# Side-chain changes in a minibinder against an EF-hand domain pair

The site on this target, a eukaryotic EF-hand domain pair, posed a problem of mixed chemistry. A largely helical surface placed nonpolar side chains close to charged and polar ones, so a binder had to cover the former without stripping the latter of water or hydrogen-bond partners. The starting design was a helical minibinder of 63 residues.

Target sequence: MKVTSALLNSLHLNKVYYLLTGRDLQMIRELFECLDIRQKRRIDDAQFMAFMKHSSDLNTKQIYSVFDMFDISNNGFLELDEFYLLICMLIAIKDKQEKEFLFRHSRTCFELLDEDGGETISRHEFMRFGFIFNFSKSTIKKIFNEYDISGDHELDYEEFKIFCLAAVDKEREKRGE

Starting binder sequence: MESYREEAEEYVKKFLKRQGSDGDEELERILERFAEFLSKVGINEDDAEEELEFIYDIYIITQ

Modelled complex:
């Protein structure tokens, strides 16, 4: 996924926390308020679609998949906290700080995918991260094969963390980094 | 600071006139706040217009 918004491309994560802080956090709040025209403290799928079409090269199906992922409450809306997390992820990706972000925030990312609170995520749920973090399907398949893990296995938090970092390393190897 | 706000107000009035939406006070206020924000960040005029068009489009879709 490629970030195409001039506003998002002008923002950079704090190098200690790998989050937007201070003035930059306030800027994201103001952006959210502009999208939230009806002042309901939430944005719907139509508003999100417009934002992601402006801000990324994702197609419609991919954008709905991201919306469903970040709709933690499963209520058809994104709230500020969910939007803020997404923005931080987009910035981490455009600045090539995926490994640092995932290392710092792996628990938060795990909880994002663990919608039912079962403390495990399926291979399918892990593959949904591939749209955001630029993990190719082939890279994910290689990692599962290298660890000799069946497609039915669900990842606990420690396995999720290892697999995320391995995916970033594998993608960097493909680019000769 | 007053200069950024005054410039944003002038720009947004011209922008809305080009779009045929002058007279919508709520839309004008939203765009003025966002234009001032973009100016403070230091985004150039061409990129700022693209960001304003994006907010305008969301407003129209949401109506």
């Amino acid at each position: 996924m490629k970030v195409t918004s001039a506003l998002l491309n002008s923002l950079h994560l704090n190098k200690v926390y790998y989050l937007l802080t201070g003035r930059d956090l306030q800027m994201i709040r103001e952006l959210f308020e502009c999208l939230d025209i009806r002042q309901k403290r939430r944005i719907d799928d139509a508003q999100f679609m417009a934002f992601m079409k402006h801000s990324s090269d994702l197609n419609t199906k991919q954008i709905y998949s991201v919306f469903d992922m970040f709709d933690i409450s499963n209520n058809g809306f994104l709230e500020l906290d969910e939007f803020y997390l997404l923005i931080c992820m987009l910035i981490a990706i455009k600045d090539k700080q995926e490994k640092e972000f995932l290392f710092r925030h792996s628990r938060t990312c795990f909880e994002l995918l663990d919608e039912d609170g079962g403390e495990t995520i399926s291979r399918h749920e892990f593959m949904r991260f591939g749209f955001i973090f630029n993990f190719s399907k082939s890279t994910i398949k290689k990692i599962f094969n290298e660890y000799d893990i069946s497609g039915d296995h669900e990842l606990d938090y420690e396995e999720f963390k290892i697999f995320c970092l391995a995916a970033v390393d594998k993608e960097r190897e493909k680019r000769g980094e | 600071m007053e200069s950024y706000r005054e410039e944003a107000e002038e720009y947004v009035k011209k922008f809305l006139k080009r779009q045929g939406s002058d007279g919508d006070e709520e839309l004008e206020r939203i765009l003025e706040r966002f234009a001032e924000f973009l100016s403070k960040v230091g985004i150039n005029e061409d990129d700022a217009e693209e960001e304003l068009e994006f907010i305008y489009d969301i407003y129209i879709i949401t109506q």

The binder faced the site with its second and third helices, and each trial altered the best design so far, called the current lead. All structures and changes in binding described here were computed, and none was measured.

## Trial 1: D47S and F54R

With D47S and F54R, the binder was predicted to bind more loosely than the starting design, which remained the current lead. In the binder's third helix, Asp47 had rested against target Ala6, and Phe54 against target Leu35, Ala50, Phe51 and His54. The variant could not be placed reliably. A charged arginine in that mostly nonpolar patch was a plausible cause, although the two changes were not separated.

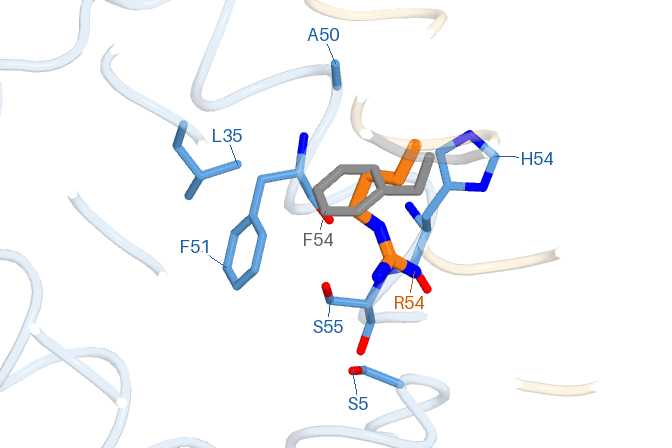
F54R near target Leu35, Ala50, Phe51 and His54, with the old side chain in gray, the new one in orange and target residues in blue. Each close-up shows one of several predicted models, with close polar atoms joined by dashes; a bond that most other predictions lack is treated as absent in the text.

## Trial 2: R33K

Between the current lead and the R33K variant, the prediction favored neither, and arginine stayed. Binder Arg33, in the second helix, had formed a salt bridge with target Glu33, whereas lysine paired with target Glu30. Either positive side chain apparently could find an acidic partner here.

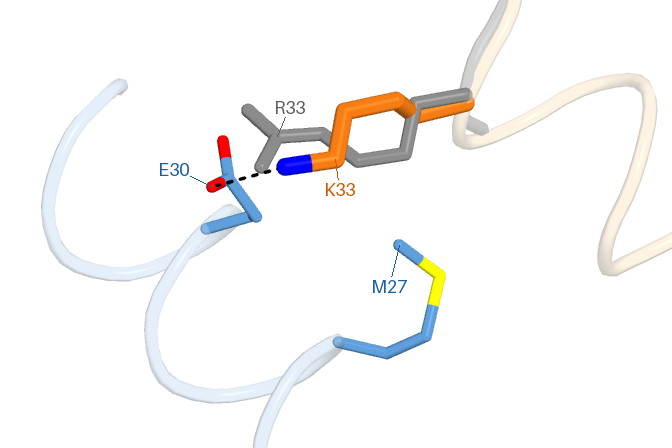
R33K near target Met27 and Glu30, with the old binder laid onto the new pose.

## Trial 3: V41A

Set against the current lead, the V41A variant was predicted to bind more tightly, and it became the lead. Binder Val41, in the second helix, had only grazed target Ser10 and Met27. Alanine kept the faint contact with Ser10, while binder Asp47 lost its contact with target Ala6. These differences did not explain the gain.

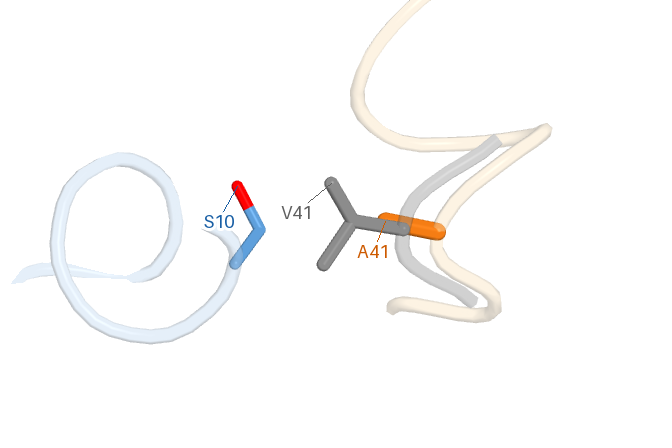
V41A near target Ser10, with the old binder laid onto the new pose.

## Trial 4: I55A

The affinity of the I55A variant was estimated to be far below that of the current lead, and the change was dropped. Binder Ile55, in the third helix, had made only slight contact with target Leu31 and Cys34, yet alanine left no dependable pose. The isoleucine may have supported the binder's own helix packing as well as the interface.

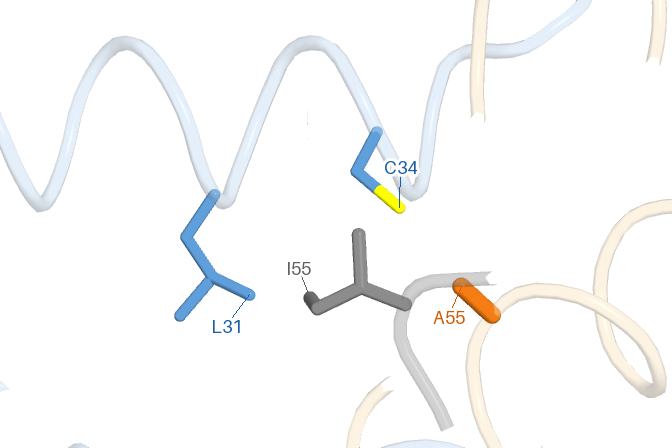
I55A near target Leu31 and Cys34.

## Trial 5: F34Y and F54M

Making F34Y and F54M raised predicted binding, and both were carried forward. Binder Phe34, in the second helix, had covered target Leu7, Met27, Glu30 and Leu31; tyrosine lay against Leu31 and Cys34. Binder Met54 kept the contacts of Phe54 with target Phe51 and His54 and exchanged Ala50 for Leu35.

The pose shifted, bringing binder Ile30 onto target Ile37 and binder Phe37 onto target Glu30 and Leu31, while binder Arg33 lost its salt bridge to Glu30. A flexible methionine may have eased this reseating, but neither change could be credited alone.

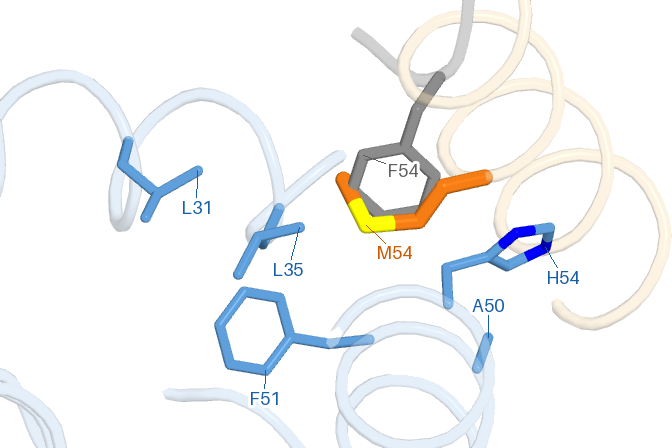
F54M near target Leu31, Leu35, Ala50, Phe51 and His54.

## Trial 6: A41P and E53V

With A41P and E53V, predicted binding was looser than for the current lead, so neither was kept. Binder Pro41 pressed on target Met27, which alanine had only brushed, and binder Val53, in the third helix, lost the glutamate's faint contact with target His54. Binder Met54 also left target Leu35. Proline lacks a backbone amide hydrogen and may have disturbed the second helix, though its effect was not isolated.

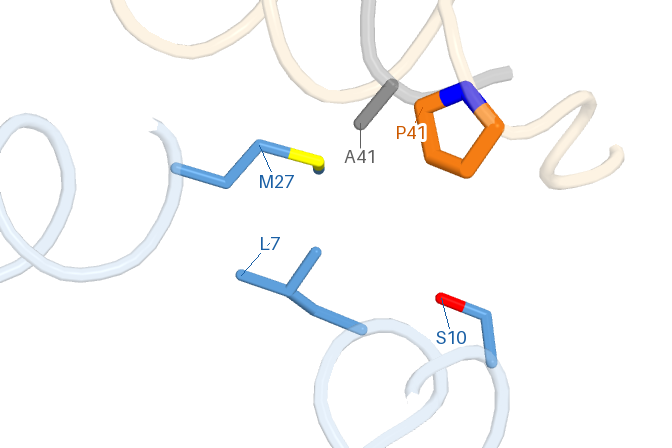
A41P near target Leu7, Ser10 and Met27.

## Trial 7: E50M

Neither the current lead nor the E50M variant emerged as the better predicted binder, and glutamate stayed. At position 50 of the binder's third helix, both side chains only skimmed target His54. Methionine apparently found little surface to cover there.

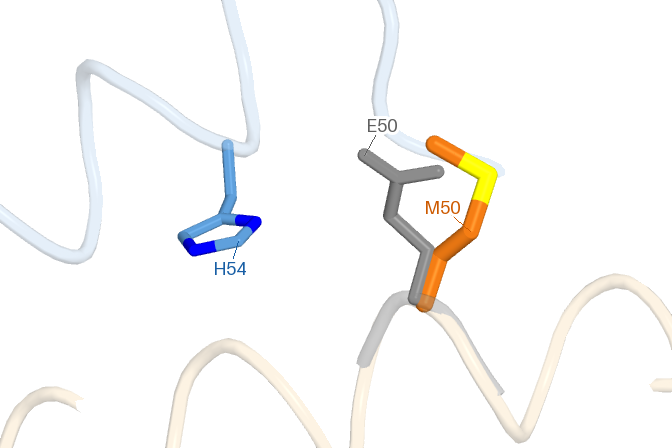
E50M near target His54.

## Trial 8: A41F

Compared with the current lead, the A41F variant was predicted to bind about equally, and alanine was retained. Binder Ala41 had lightly touched target Leu7 and Met27, whereas phenylalanine spread over Arg23, Met27 and Glu30. Binder Lys40 also gained a salt bridge to target Glu30. The position evidently had room for a ring, but the added contact, partly with charged residues, brought no computed benefit.

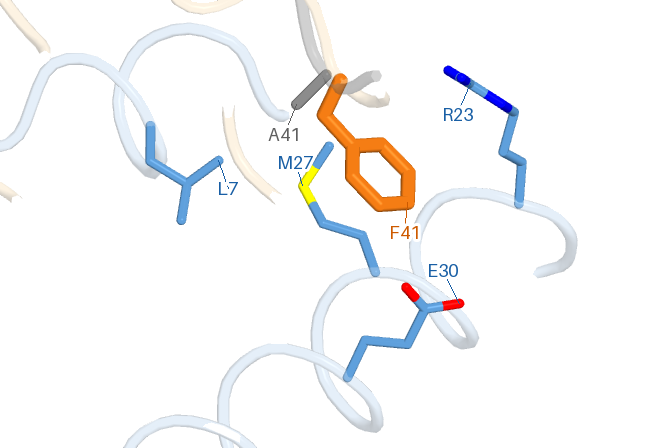
A41F near target Leu7, Arg23, Met27 and Glu30.

## Trial 9: Y34V and M54L

The estimated affinity of the Y34V and M54L variant was lower than that of the current lead, and both changes were discarded. Binder Val34 kept the tyrosine's contact with target Cys34 but lost Leu31. Binder Leu54 kept target Phe51 and His54 but met Ala50 in place of Leu35. Uncovering either target leucine could have been costly.

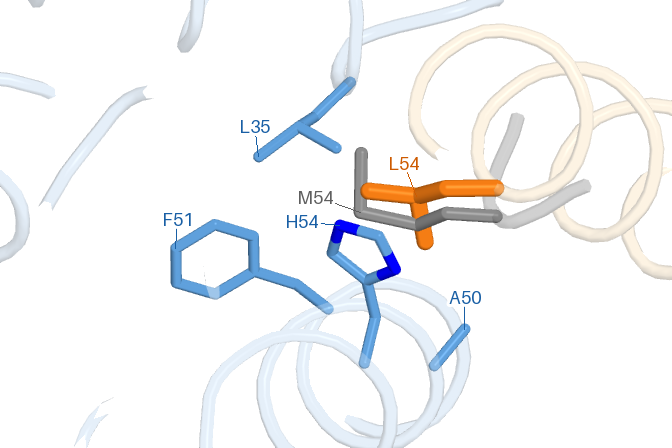
M54L near target Leu35, Ala50, Phe51 and His54.

## Trial 10: E50H and Q63W

Introducing E50H and Q63W lowered predicted binding, and the current lead was kept. Binder His50 stayed at the fringe of target His54, and Trp63, at the binder's C-terminus, at the fringe of target Arg38, much like the residues they replaced. Binder Thr62 gained contact with Arg38. The contacts gave no reason for the decline.

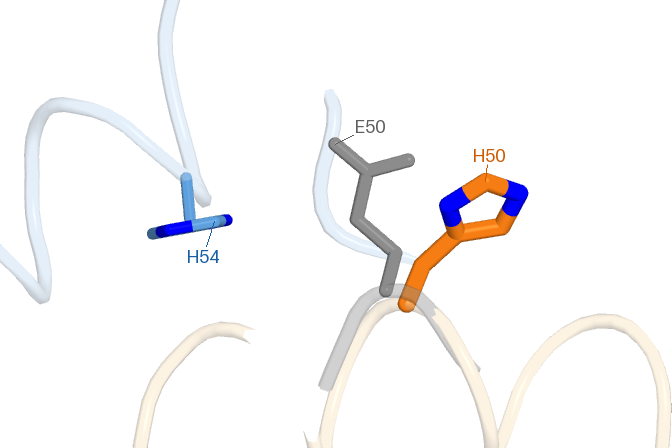
E50H near target His54.

## Trial 11: I55V and Y59I

With I55V and Y59I, the binder was expected to hold more loosely than the current lead, and neither was adopted. Binder Val55 lost the isoleucine's light contacts with target Cys34, Leu35 and Ile37. One turn along, binder Ile59 met target Ile37 more fully than tyrosine had, but binder Ile30 left that residue and binder Met54 left target Leu35. A cost from shortening position 55 would agree with I55A, though this pair could not establish it.

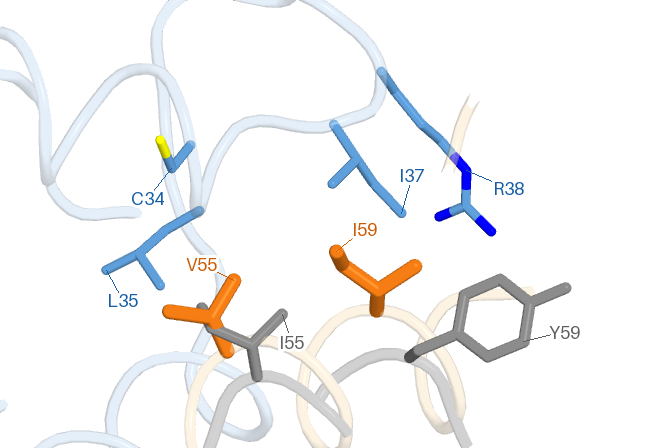
I55V and Y59I near target Cys34, Leu35, Ile37 and Arg38.

## Trial 12: M54Q

Of the current lead and the M54Q variant, the lead was by far the better predicted binder, so methionine stayed. Binder Met54 had nestled against target Leu35, Phe51 and His54, whereas glutamine gave no reliable pose. Since the side chains are similar in length, the likely problem was a polar amide in a mostly nonpolar patch, consistent with the earlier Arg54 variant.

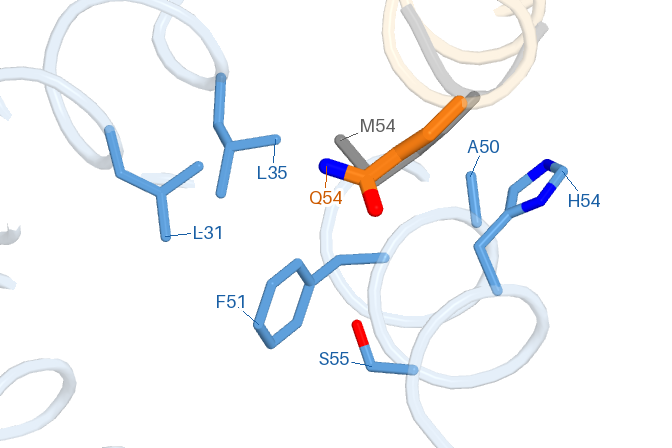
M54Q near target Leu31, Leu35, Ala50, Phe51 and His54.

## Trial 13: I61V and T62S

Relative to the current lead, the I61V and T62S variant was predicted to bind more tightly, and it took over as lead. Both original residues, at the end of the binder's third helix, had made only glancing contacts. Binder Val61 now rested on target Ala46 and Gln47. Binder Ser62 met target Ile37, formed a backbone hydrogen bond with Arg38 and hydrogen-bonded to Gln47.

Elsewhere, binder Glu50 gained a hydrogen bond to target His54, and binder Ile58 moved from target Ala50 to Leu35. The smaller pair may have let the helix end settle closer, but their separate contributions were unknown.

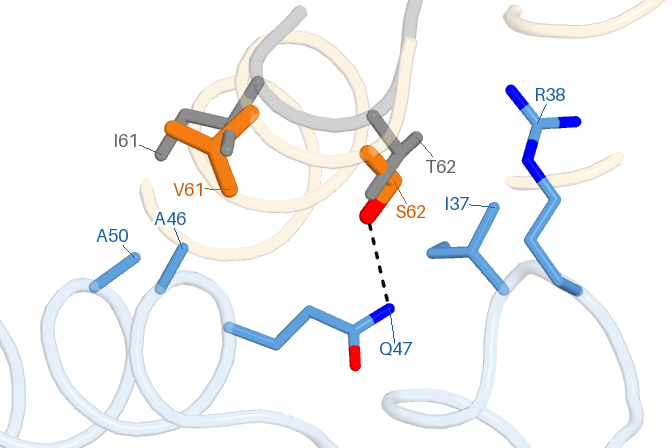
I61V and T62S near target Ile37, Arg38, Ala46, Gln47 and Ala50.

## Trial 14: E50A

The affinity of the E50A variant was estimated to be close to that of the current lead, which was retained. Binder Ala50 could not make the glutamate's hydrogen bond to target His54 and scarcely reached that residue. The bond apparently added little, perhaps because water could replace it.

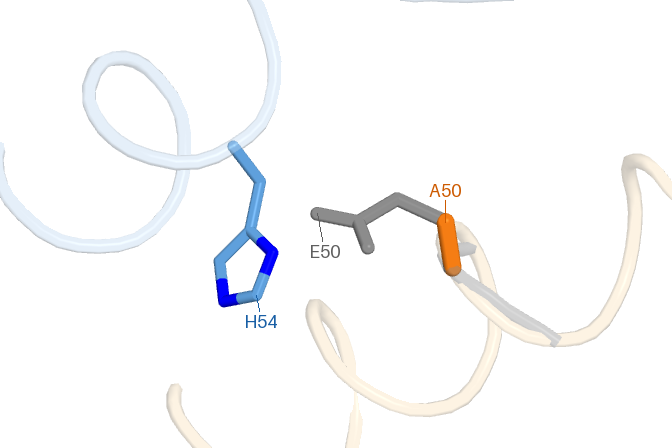
E50A near target His54.

## Trial 15: I58V

Making I58V increased predicted binding, and the change was carried forward. Like isoleucine, Val58 in the binder's third helix contacted target Leu35, Ile37 and Gln47, but it traded Phe51 for Ala50. Binder Arg33 regained its salt bridge to target Glu30, and binder Lys40 formed a backbone hydrogen bond with target Arg23, although some packing on target Leu7 and Leu31 was lost. Removing a methyl group may have let both helices seat better.

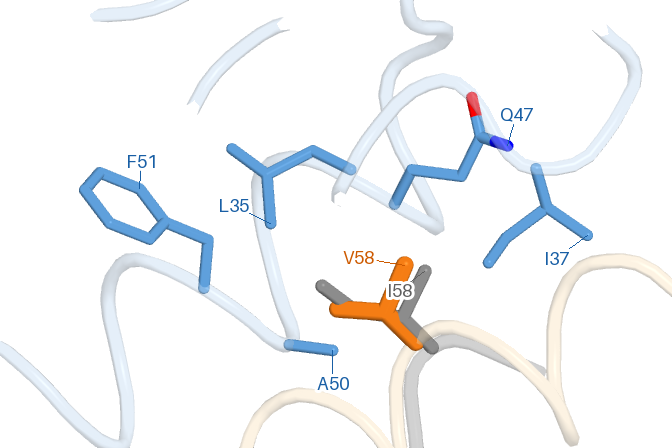
I58V near target Leu35, Ile37, Gln47, Ala50 and Phe51.

## Trial 16: E53V and I55T

With E53V and I55T, predicted binding was looser than for the current lead, and both were dropped. Binder Val53 again lost the faint contact with target His54. Binder Thr55 still touched target Cys34, as isoleucine had, while binder Arg33 left Cys34 and binder Val58 left target Ala50. A smaller, more polar residue at 55 may have weakened packing, but E53V had also appeared in an earlier unfavorable pair and could have contributed.

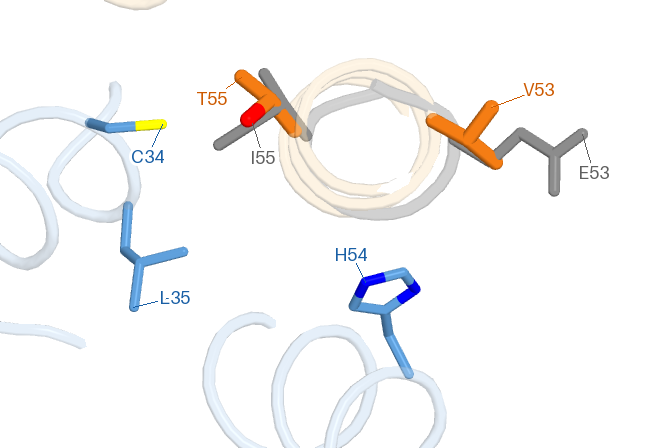
E53V and I55T near target Cys34, Leu35 and His54.

## Trial 17: F37V

Of the current lead and the F37V variant, the variant was the better predicted binder and became the lead. Val37, in the binder's second helix, kept the phenylalanine's contacts with target Leu7, Met27 and Glu30. Binder Ile30, Tyr34 and Ala41 gained contacts with target Cys34, Leu7 and Met27, respectively, while binder Ile55 left Cys34. The bulky ring had perhaps held its neighbors away from the surface.

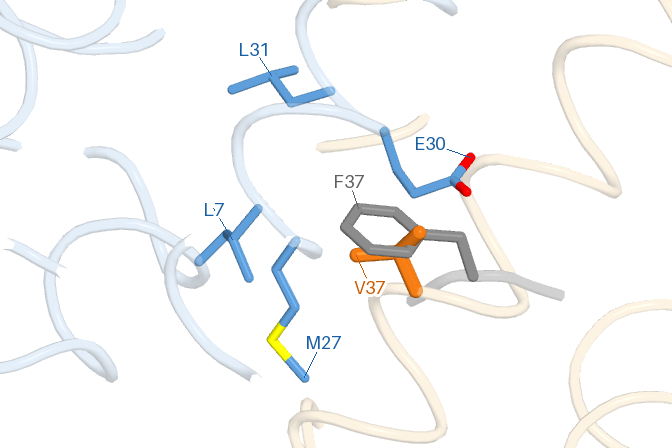
F37V near target Leu7, Met27, Glu30 and Leu31.

## Trial 18: E32M

Set beside the current lead, the E32M variant was predicted to bind about the same, and glutamate stayed. Neither side chain at position 32 of the binder's second helix made lasting contact with the target, which probably explained the indifference.

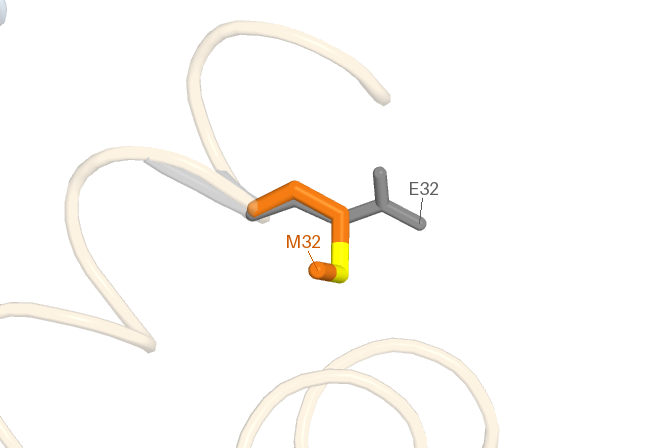
E32M, with no target residue close enough to be drawn.

## Trial 19: Y34K

The affinity of the Y34K variant was estimated to be far lower than that of the current lead, and tyrosine was retained. Binder Tyr34 had covered target Leu7, Leu31 and Cys34, but lysine reached only Cys34. Binder Val37 also lost target Leu7, and binder Arg33 its salt bridge to target Glu30. A slender, charged side chain was probably a poor substitute for a ring over these leucines; Val34 had likewise failed to cover Leu31.

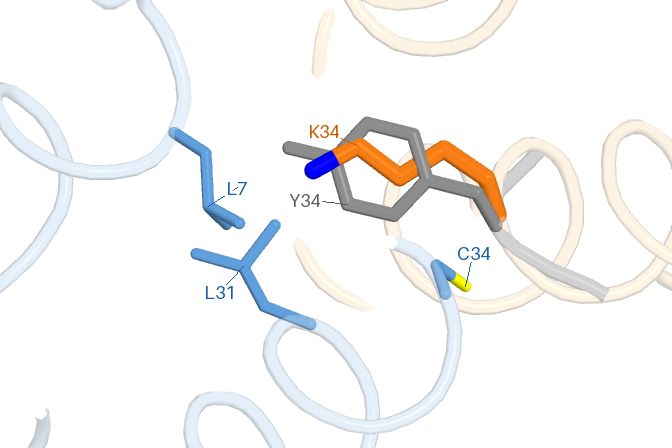
Y34K near target Leu7, Leu31 and Cys34.

## The resulting design and what the site favored

The best design was the lead established in trial 17, carrying F34Y, F37V, V41A, F54M, I58V, I61V and T62S. It was predicted to bind far better than the starting design, and its interface was modelled with confidence.

Final binder sequence: MESYREEAEEYVKKFLKRQGSDGDEELERILERYAEVLSKAGINEDDAEEELEMIYDVYIVSQ

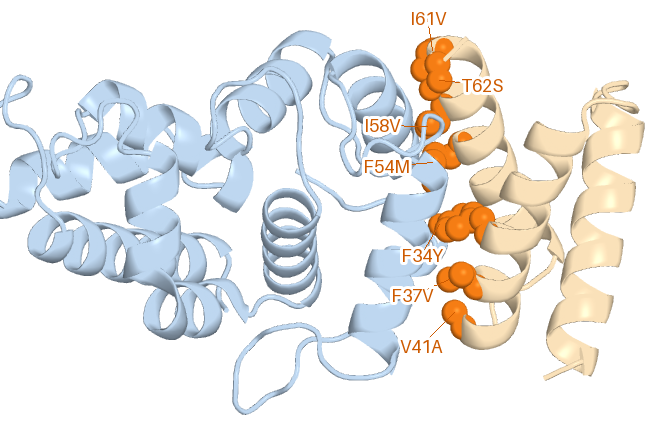
The whole final complex, with the target in pale blue, the binder in pale orange and side chains that differ from the start as orange spheres.

The predictions favored a nonpolar center built on an aromatic residue at binder position 34, over target Leu7, Leu31 and Cys34, and methionine at binder position 54, against target Leu35, Phe51 and His54. Isoleucine was preferred at binder position 55 despite its sparse contacts. Nearby, compact side chains did better: valine at binder position 37, facing target Leu7 and Met27, and at 58, facing target Leu35 and Ile37. Binder Val61 and Ser62 were favored as a pair near target Ala46, Arg38 and Gln47.

Around this center, a positive residue at binder position 33 suited target Glu30 and Glu33. Binder Glu51 hydrogen-bonded to target Ser5 and the backbone of Ala6 and Leu7 in both the starting and final models, but was never varied. Binder position 41 accepted alanine or phenylalanine, and single changes at 32 and 50 made little difference.

The predictions argued most strongly against lysine at binder position 34, glutamine at 54 and alanine at 55. More generally, they favored keeping polar groups off the nonpolar center and fitting side chains to the available space, since added bulk or contact did not reliably improve computed binding.